# Single mutations in a nanobody against Leptospira nitrate reductase

## Target, site and starting design

The target was a nitrate reductase from Leptospira, a member of the enzymes that reduce nitrate to nitrite; the chain used may be only one domain of it.

Target sequence: MGEDHTIKAHQHGWNSVAKIKLSDGFPFHPKLSSWFSDYSKIPASTEIEVLEVSCGEASCPTEETLFVWEESGFGRREFRISRKKEKISKMDMDLSWKKFSS

The binder was a nanobody of 117 residues, numbered sequentially along the chain rather than by an antibody scheme.

Starting binder sequence: QVQLVESGGGLVQPGGSLRLSCAASRSLSDFYAVGWYRQAPGKERESVASHLDDGSIVYADSVKGRFTISRDNAKNTVYLQMNSLKPEDTAVYYCTTLDKRTGELSWGQGTQVTVSS

The site combined a target strand around A18, K19 and I20, a loop running from D24 to P30, and a helix carrying K85 and E86. It therefore offered greasy patches, notably P27 and I20, interspersed with charges of both signs.

In the starting design, the binder's CDR1 placed Y32 by K85 and E86, and A33 against P27. In CDR2, S50 hydrogen-bonded to the backbone of P27, L52 lay against E86, and V58 met F28 and P30. In CDR3, L98 and L105 covered I20, while the backbone of G103 paired with that of K19. Framework residues contributed too: Y37 hydrogen-bonded to the backbone of D24 and G25, and R45 and D61 formed salt bridges with D24 and K31.

Structures and outcomes alike were computed, not measured: they are what a structure prediction model expects, and real binding may differ. Each variant was compared with the running best, which at first was the starting design.

## Variant 1: S50->Y

Binding of the target by this binder after S50->Y was predicted to deteriorate greatly. The small CDR2 serine had touched P27 and hydrogen-bonded to its backbone. With tyrosine, the model did not settle on a reliable arrangement, so no new contacts could be read. The bulk of the ring may have been too much for a place that a serine had filled. The mutation was not kept.

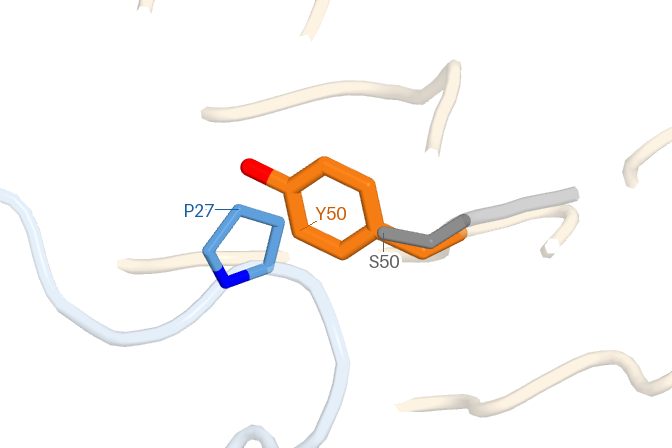
Close-up of S50->Y, with the old side chain in gray, the new one in orange and target residue P27 in blue. The close-ups each come from a single predicted structure, whose polar contacts are dashed; the description keeps to bonds found in a majority of the models.

## Variant 2: L52->F

Once L52->F was made, the binder was predicted to grip the target far more loosely than the running best did. L52, in CDR2, had rested against the target's E86. The phenylalanine variant gave no trustworthy pose, leaving its contacts unknown. A plausible reason is that the flat, rigid ring did not fit where the flexible leucine had. The starting design stayed in place.

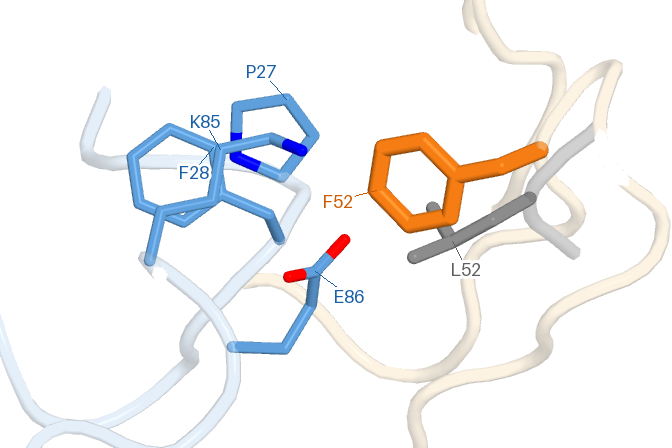
Close-up of L52->F, with target residues P27, F28, K85 and E86.

## Variant 3: L105->F

Following L105->F, the complex with the target was modelled as much less stable. L105 sat in CDR3 and made a hydrophobic contact with I20 on the target strand. Phenylalanine is hydrophobic as well, so loss of greasiness cannot explain the result; its larger, aromatic shape might. The predicted interface was too uncertain to show more, and leucine was retained.

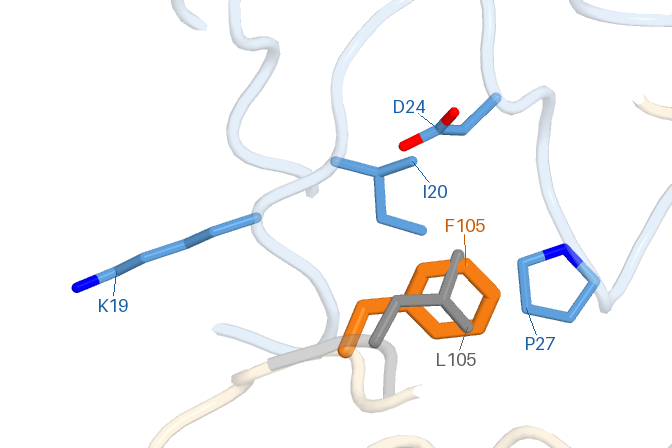
Close-up of L105->F, with target residues K19, I20, D24 and P27.

## Variant 4: G103->W

For G103->W, the predicted binding outlook was strongly negative. G103 in CDR3 had no side chain to offer, but its backbone hydrogen-bonded to the backbone of K19. Tryptophan brought the largest side chain of all, and the model could no longer place the binder with confidence. Its bulk may have disturbed this stretch, though the contacts cannot confirm it. Glycine remained.

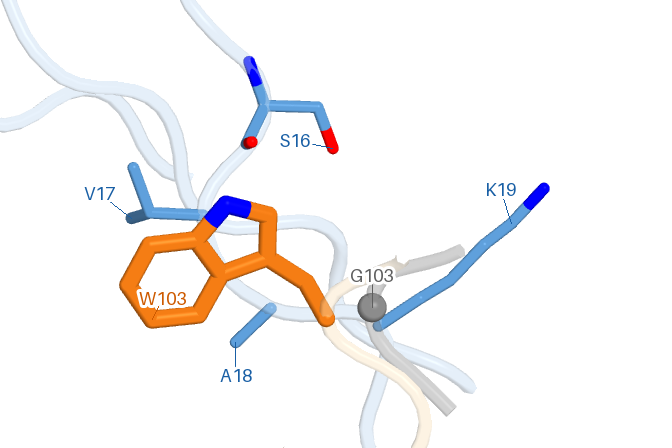
Close-up of G103->W, with target residues S16, V17, A18 and K19.

## Variant 5: Y32->K

Binding of the target by this binder after Y32->K was predicted to improve greatly. In CDR1, Y32 had hydrogen-bonded to K85 and E86 and leaned on K85. K32 gave up those contacts, touching V17 and forming a salt bridge with E52 instead. Elsewhere, A60 gained a contact with P30 and L105 one with P27. The pairing of a positive lysine with a negative glutamate probably contributed to the gain. Y32->K was carried forward, making this variant the running best.

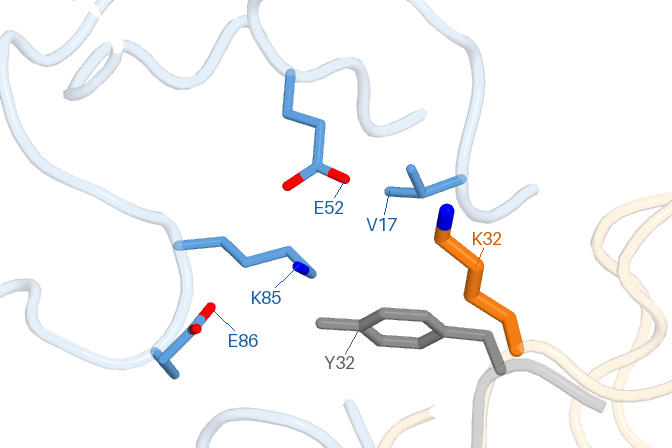
Close-up of Y32->K, with target residues V17, E52, K85 and E86.

## Variant 6: L98->Y

Once L98->Y was made, the binder was predicted to hold the target far more loosely than the running best did. L98, in CDR3, had covered A18 and I20 with a compact hydrophobic side chain. Tyrosine is bigger and carries a polar hydroxyl, either of which may have suited this patch poorly. No dependable pose emerged to decide between them, and the mutation was dropped.

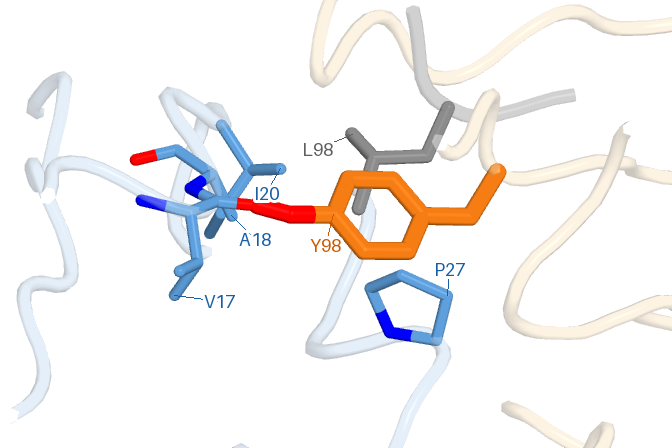
Close-up of L98->Y, with target residues V17, A18, I20 and P27.

## Variant 7: L98->T

Following L98->T, the complex with the target was expected to be much less stable. The same leucine was now replaced by something smaller and more polar. Again the model offered no firm interface. Threonine has less greasy surface to set against A18 and I20, which may account for the loss. L98 was kept.

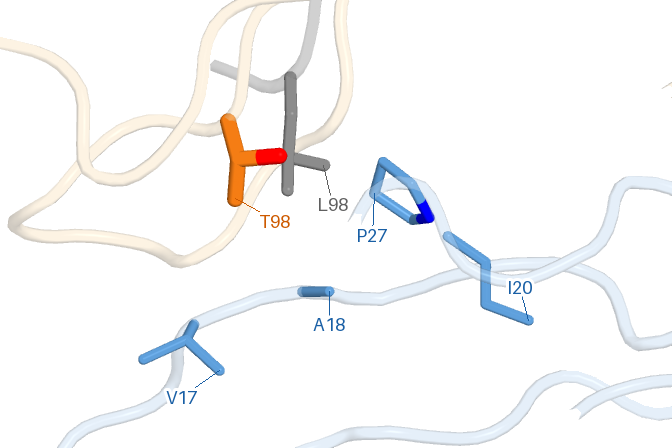
Close-up of L98->T, with target residues V17, A18, I20 and P27.

## Variant 8: T102->S

For T102->S, the predicted binding outlook was neutral. T102 lies in CDR3 beside G103, yet it made only marginal contact with K19, and S102 did the same. The mutation removed one methyl group from a side chain that was contributing little, so a small effect is unsurprising. The running best was unchanged.

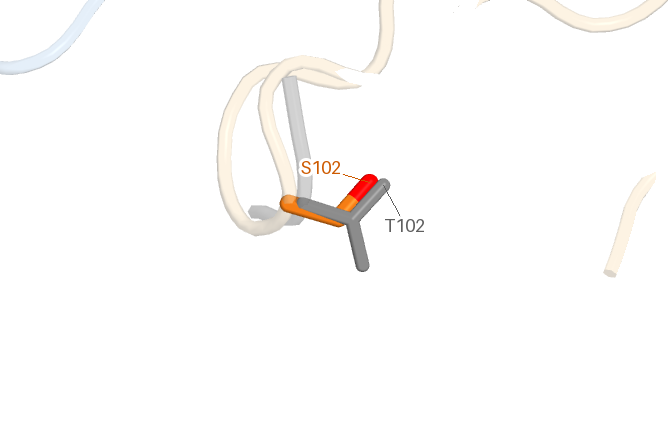
Close-up of T102->S, where no target residue is close enough to be drawn.

## Variant 9: S50->R

Binding of the target by this binder after S50->R was predicted to deteriorate greatly. Serine's hydrogen bond to the backbone of P27, and its contact with that proline, were again at stake. Arginine is long and charged, and no reliable pose was found for it. As tyrosine had also fared badly here, size is the likelier common problem. S50 was retained.

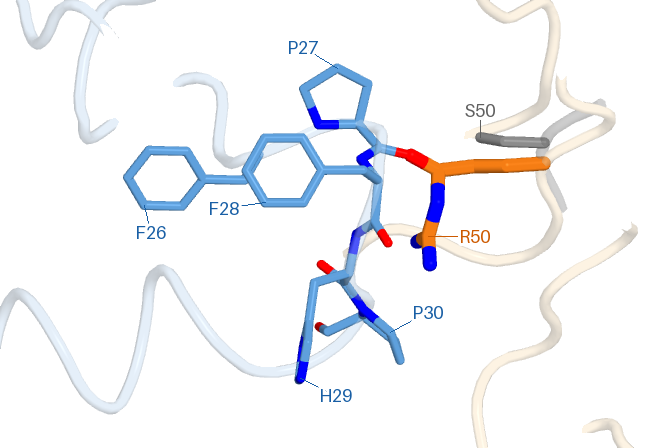
Close-up of S50->R, with target residues F26, P27, F28, H29 and P30.

## Variant 10: A33->V

Once A33->V was made, the binder was predicted to grip the target more tightly than the running best did. A33, in CDR1, had touched P27, and V33 touched it too. The slightly larger hydrophobic side chain probably covered the proline better. The change had costs: S50 no longer pressed against P27, V58 lost F28, and K32 came near the like-charged K85. A33->V was carried forward alongside Y32->K.

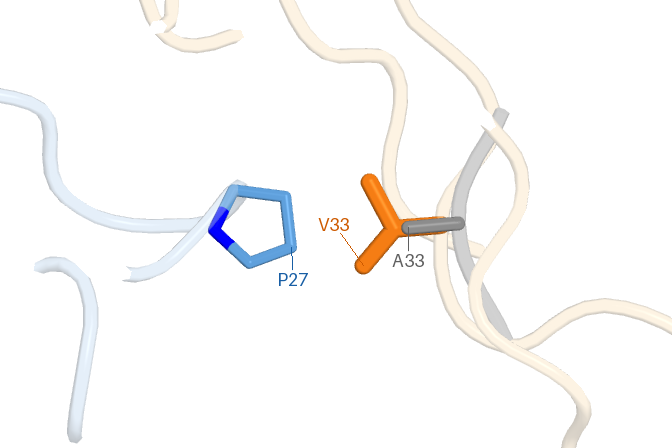
Close-up of A33->V, with target residue P27.

## Variant 11: L52->W

Following L52->W, the complex with the target was modelled as much less stable. In the running best, L52 touched both F28 and E86. Tryptophan could in principle have stacked on an aromatic neighbor, but the model gave no convincing interface. As with phenylalanine earlier, a bulky ring appears to fit poorly here. Leucine stayed.

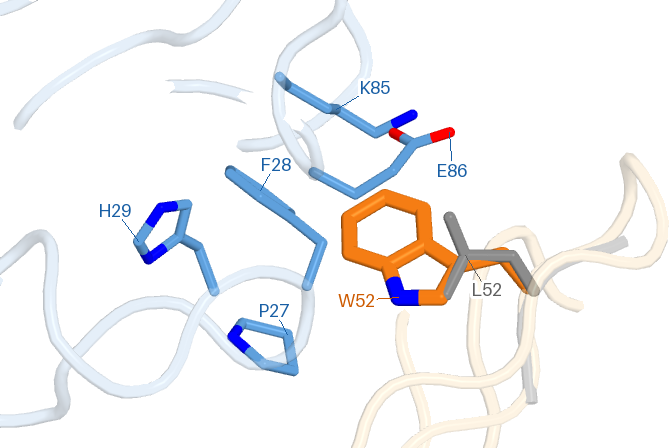
Close-up of L52->W, the variant laid onto the earlier design's pose, with target residues P27, F28, H29, K85 and E86.

## Variant 12: Y59->F

For Y59->F, the predicted binding outlook was neutral. Y59, at the end of CDR2, only grazed P30, and F59 did likewise. The mutation removed a hydroxyl that had no recorded partner on the target, which fits the lack of effect. The tyrosine was left in place.

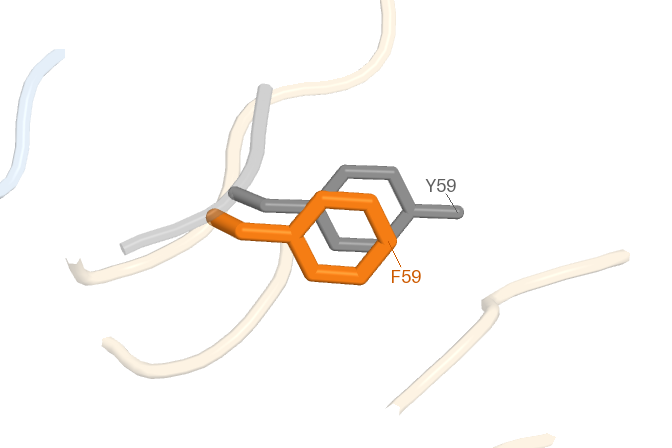
Close-up of Y59->F, where no target residue is close enough to be drawn.

## Variant 13: G103->R

Binding of the target by this binder after G103->R was predicted to improve. The backbone hydrogen bond to K19 survived, and the new side chain added much: a salt bridge with E49, a hydrogen bond to S16, and contacts along S16, V17, A18 and K19. It also lay near the positive charge of K19, an apparent drawback. Opposite charge at E49 likely outweighed this, and offers something the tryptophan tried here lacked. G103->R joined the two mutations already carried forward.

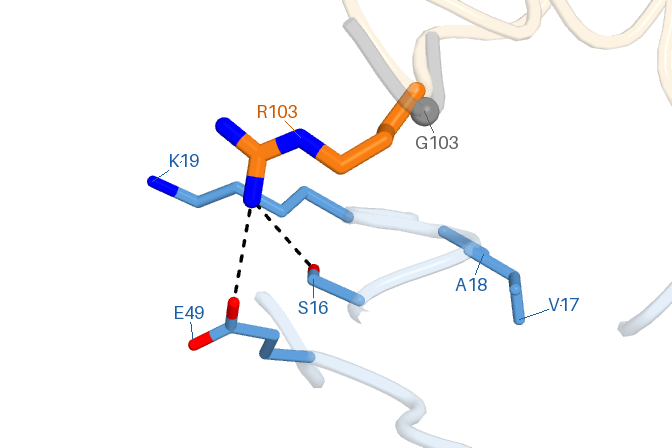
Close-up of G103->R, with target residues S16, V17, A18, K19 and E49.

## Variant 14: Y59->Q

Once Y59->Q was made, the binder was predicted to grip the target about as tightly as the running best did. Q59 met P30 as fleetingly as Y59 had. V58 gained a contact with F28 and L98 one with P27, without a visible benefit. The side chain at 59 probably sits too far out to matter much. The mutation was not adopted.

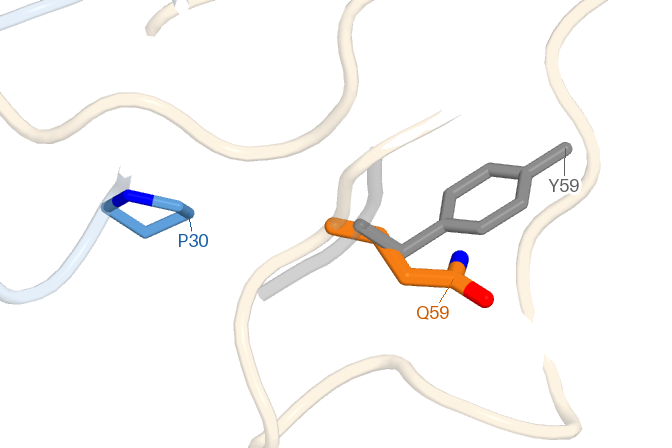
Close-up of Y59->Q, with target residue P30.

## Variant 15: V58->F

Following V58->F, the complex with the target was predicted to be much less stable. Locally the swap looked favorable, since F58 reached F28 as well as P30, where V58 had reached only P30. Elsewhere, however, Y37 lost its hydrogen bond to the backbone of G25, S47 lost its own to the backbone of P27, and A60 left P30. The larger ring may have shifted the binder enough to break them. Valine was kept.

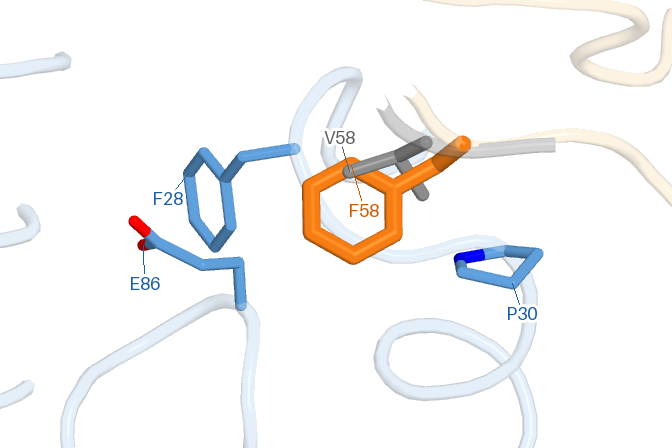
Close-up of V58->F, with target residues F28, P30 and E86.

## Variant 16: S29->F

For S29->F, the predicted binding outlook was neutral. S29 belongs to CDR1 but had no lasting contact with the target, and neither did F29. A large hydrophobic side chain has little to offer where it meets no partner. The serine remained.

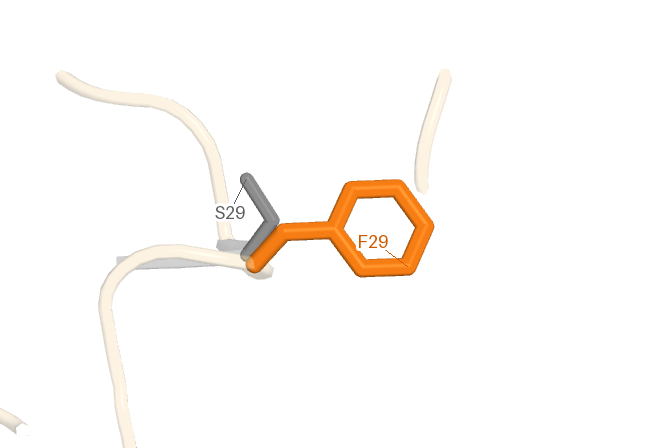
Close-up of S29->F, where no target residue is close enough to be drawn.

## Variant 17: V33->Q

Binding of the target by this binder after V33->Q was predicted to deteriorate greatly. Q33 still touched P27, R45 gained a salt bridge with D24, and S47 gained a contact with P27, but L98 lost I20. A polar side chain is probably a poor match for the greasy proline, so counting contacts alone would have misled here. V33 was retained.

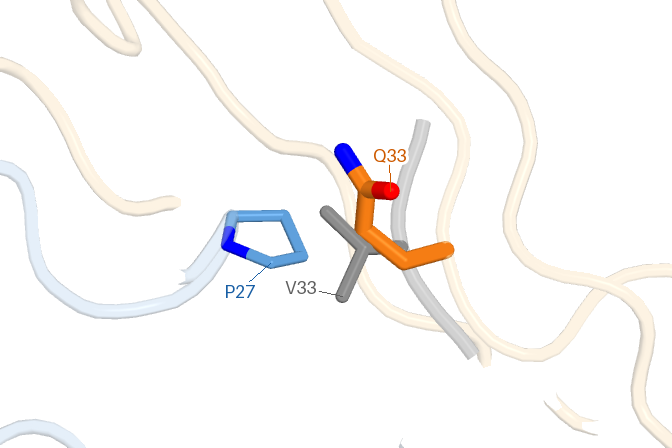
Close-up of V33->Q, with target residue P27.

## The final design

The overall best was therefore the variant carrying Y32->K, A33->V and G103->R, predicted to bind far better than the starting design.

Final binder sequence: QVQLVESGGGLVQPGGSLRLSCAASRSLSDFKVVGWYRQAPGKERESVASHLDDGSIVYADSVKGRFTISRDNAKNTVYLQMNSLKPEDTAVYYCTTLDKRTRELSWGQGTQVTVSS

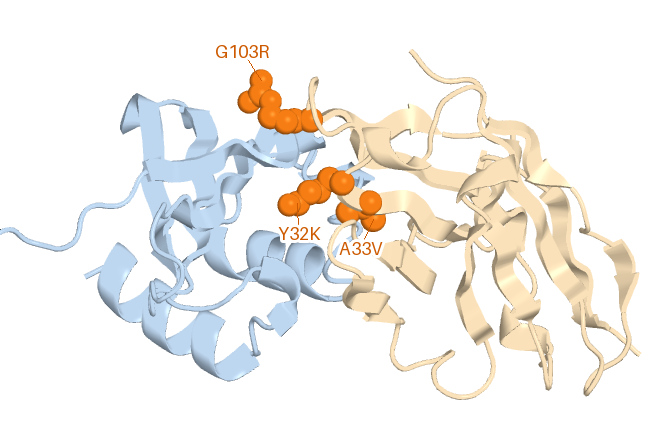
The whole final complex, with the target in pale blue, the binder in pale orange and the side chains that differ from the start as orange spheres.

## What this target wants from a binder

The predictions favored positive side chains placed opposite the target's glutamates: lysine at 32 for E52, and arginine at 103 for E49. At 103, size alone was not enough, since tryptophan fared badly, although it was tried in an earlier background.

Around P27, I20 and F28, they favored compact hydrophobic residues. Position 33 did better with valine than with alanine, and much worse with glutamine. Leucine was preferred at 98 over both tyrosine and threonine, at 52 over phenylalanine and tryptophan, and at 105 over phenylalanine. Valine suited 58, where a larger ring came with lost hydrogen bonds nearby. Position 50 favored a small serine able to hydrogen-bond to the backbone of P27, and neither tyrosine nor arginine replaced it.

What to avoid, then, is bulk at the tightly fitted CDR2 and CDR3 positions and polarity against P27. Positions 29, 59 and 102 had little contact with the target, and the changes tried there hardly mattered. Y37 and D61 also kept polar contacts in the final model, with the backbone of D24 and G25 and with K31, but neither was mutated, so their importance remains an inference. Many of the failed variants lacked a reliable pose, so the reasons given for them are more tentative than the outcomes themselves.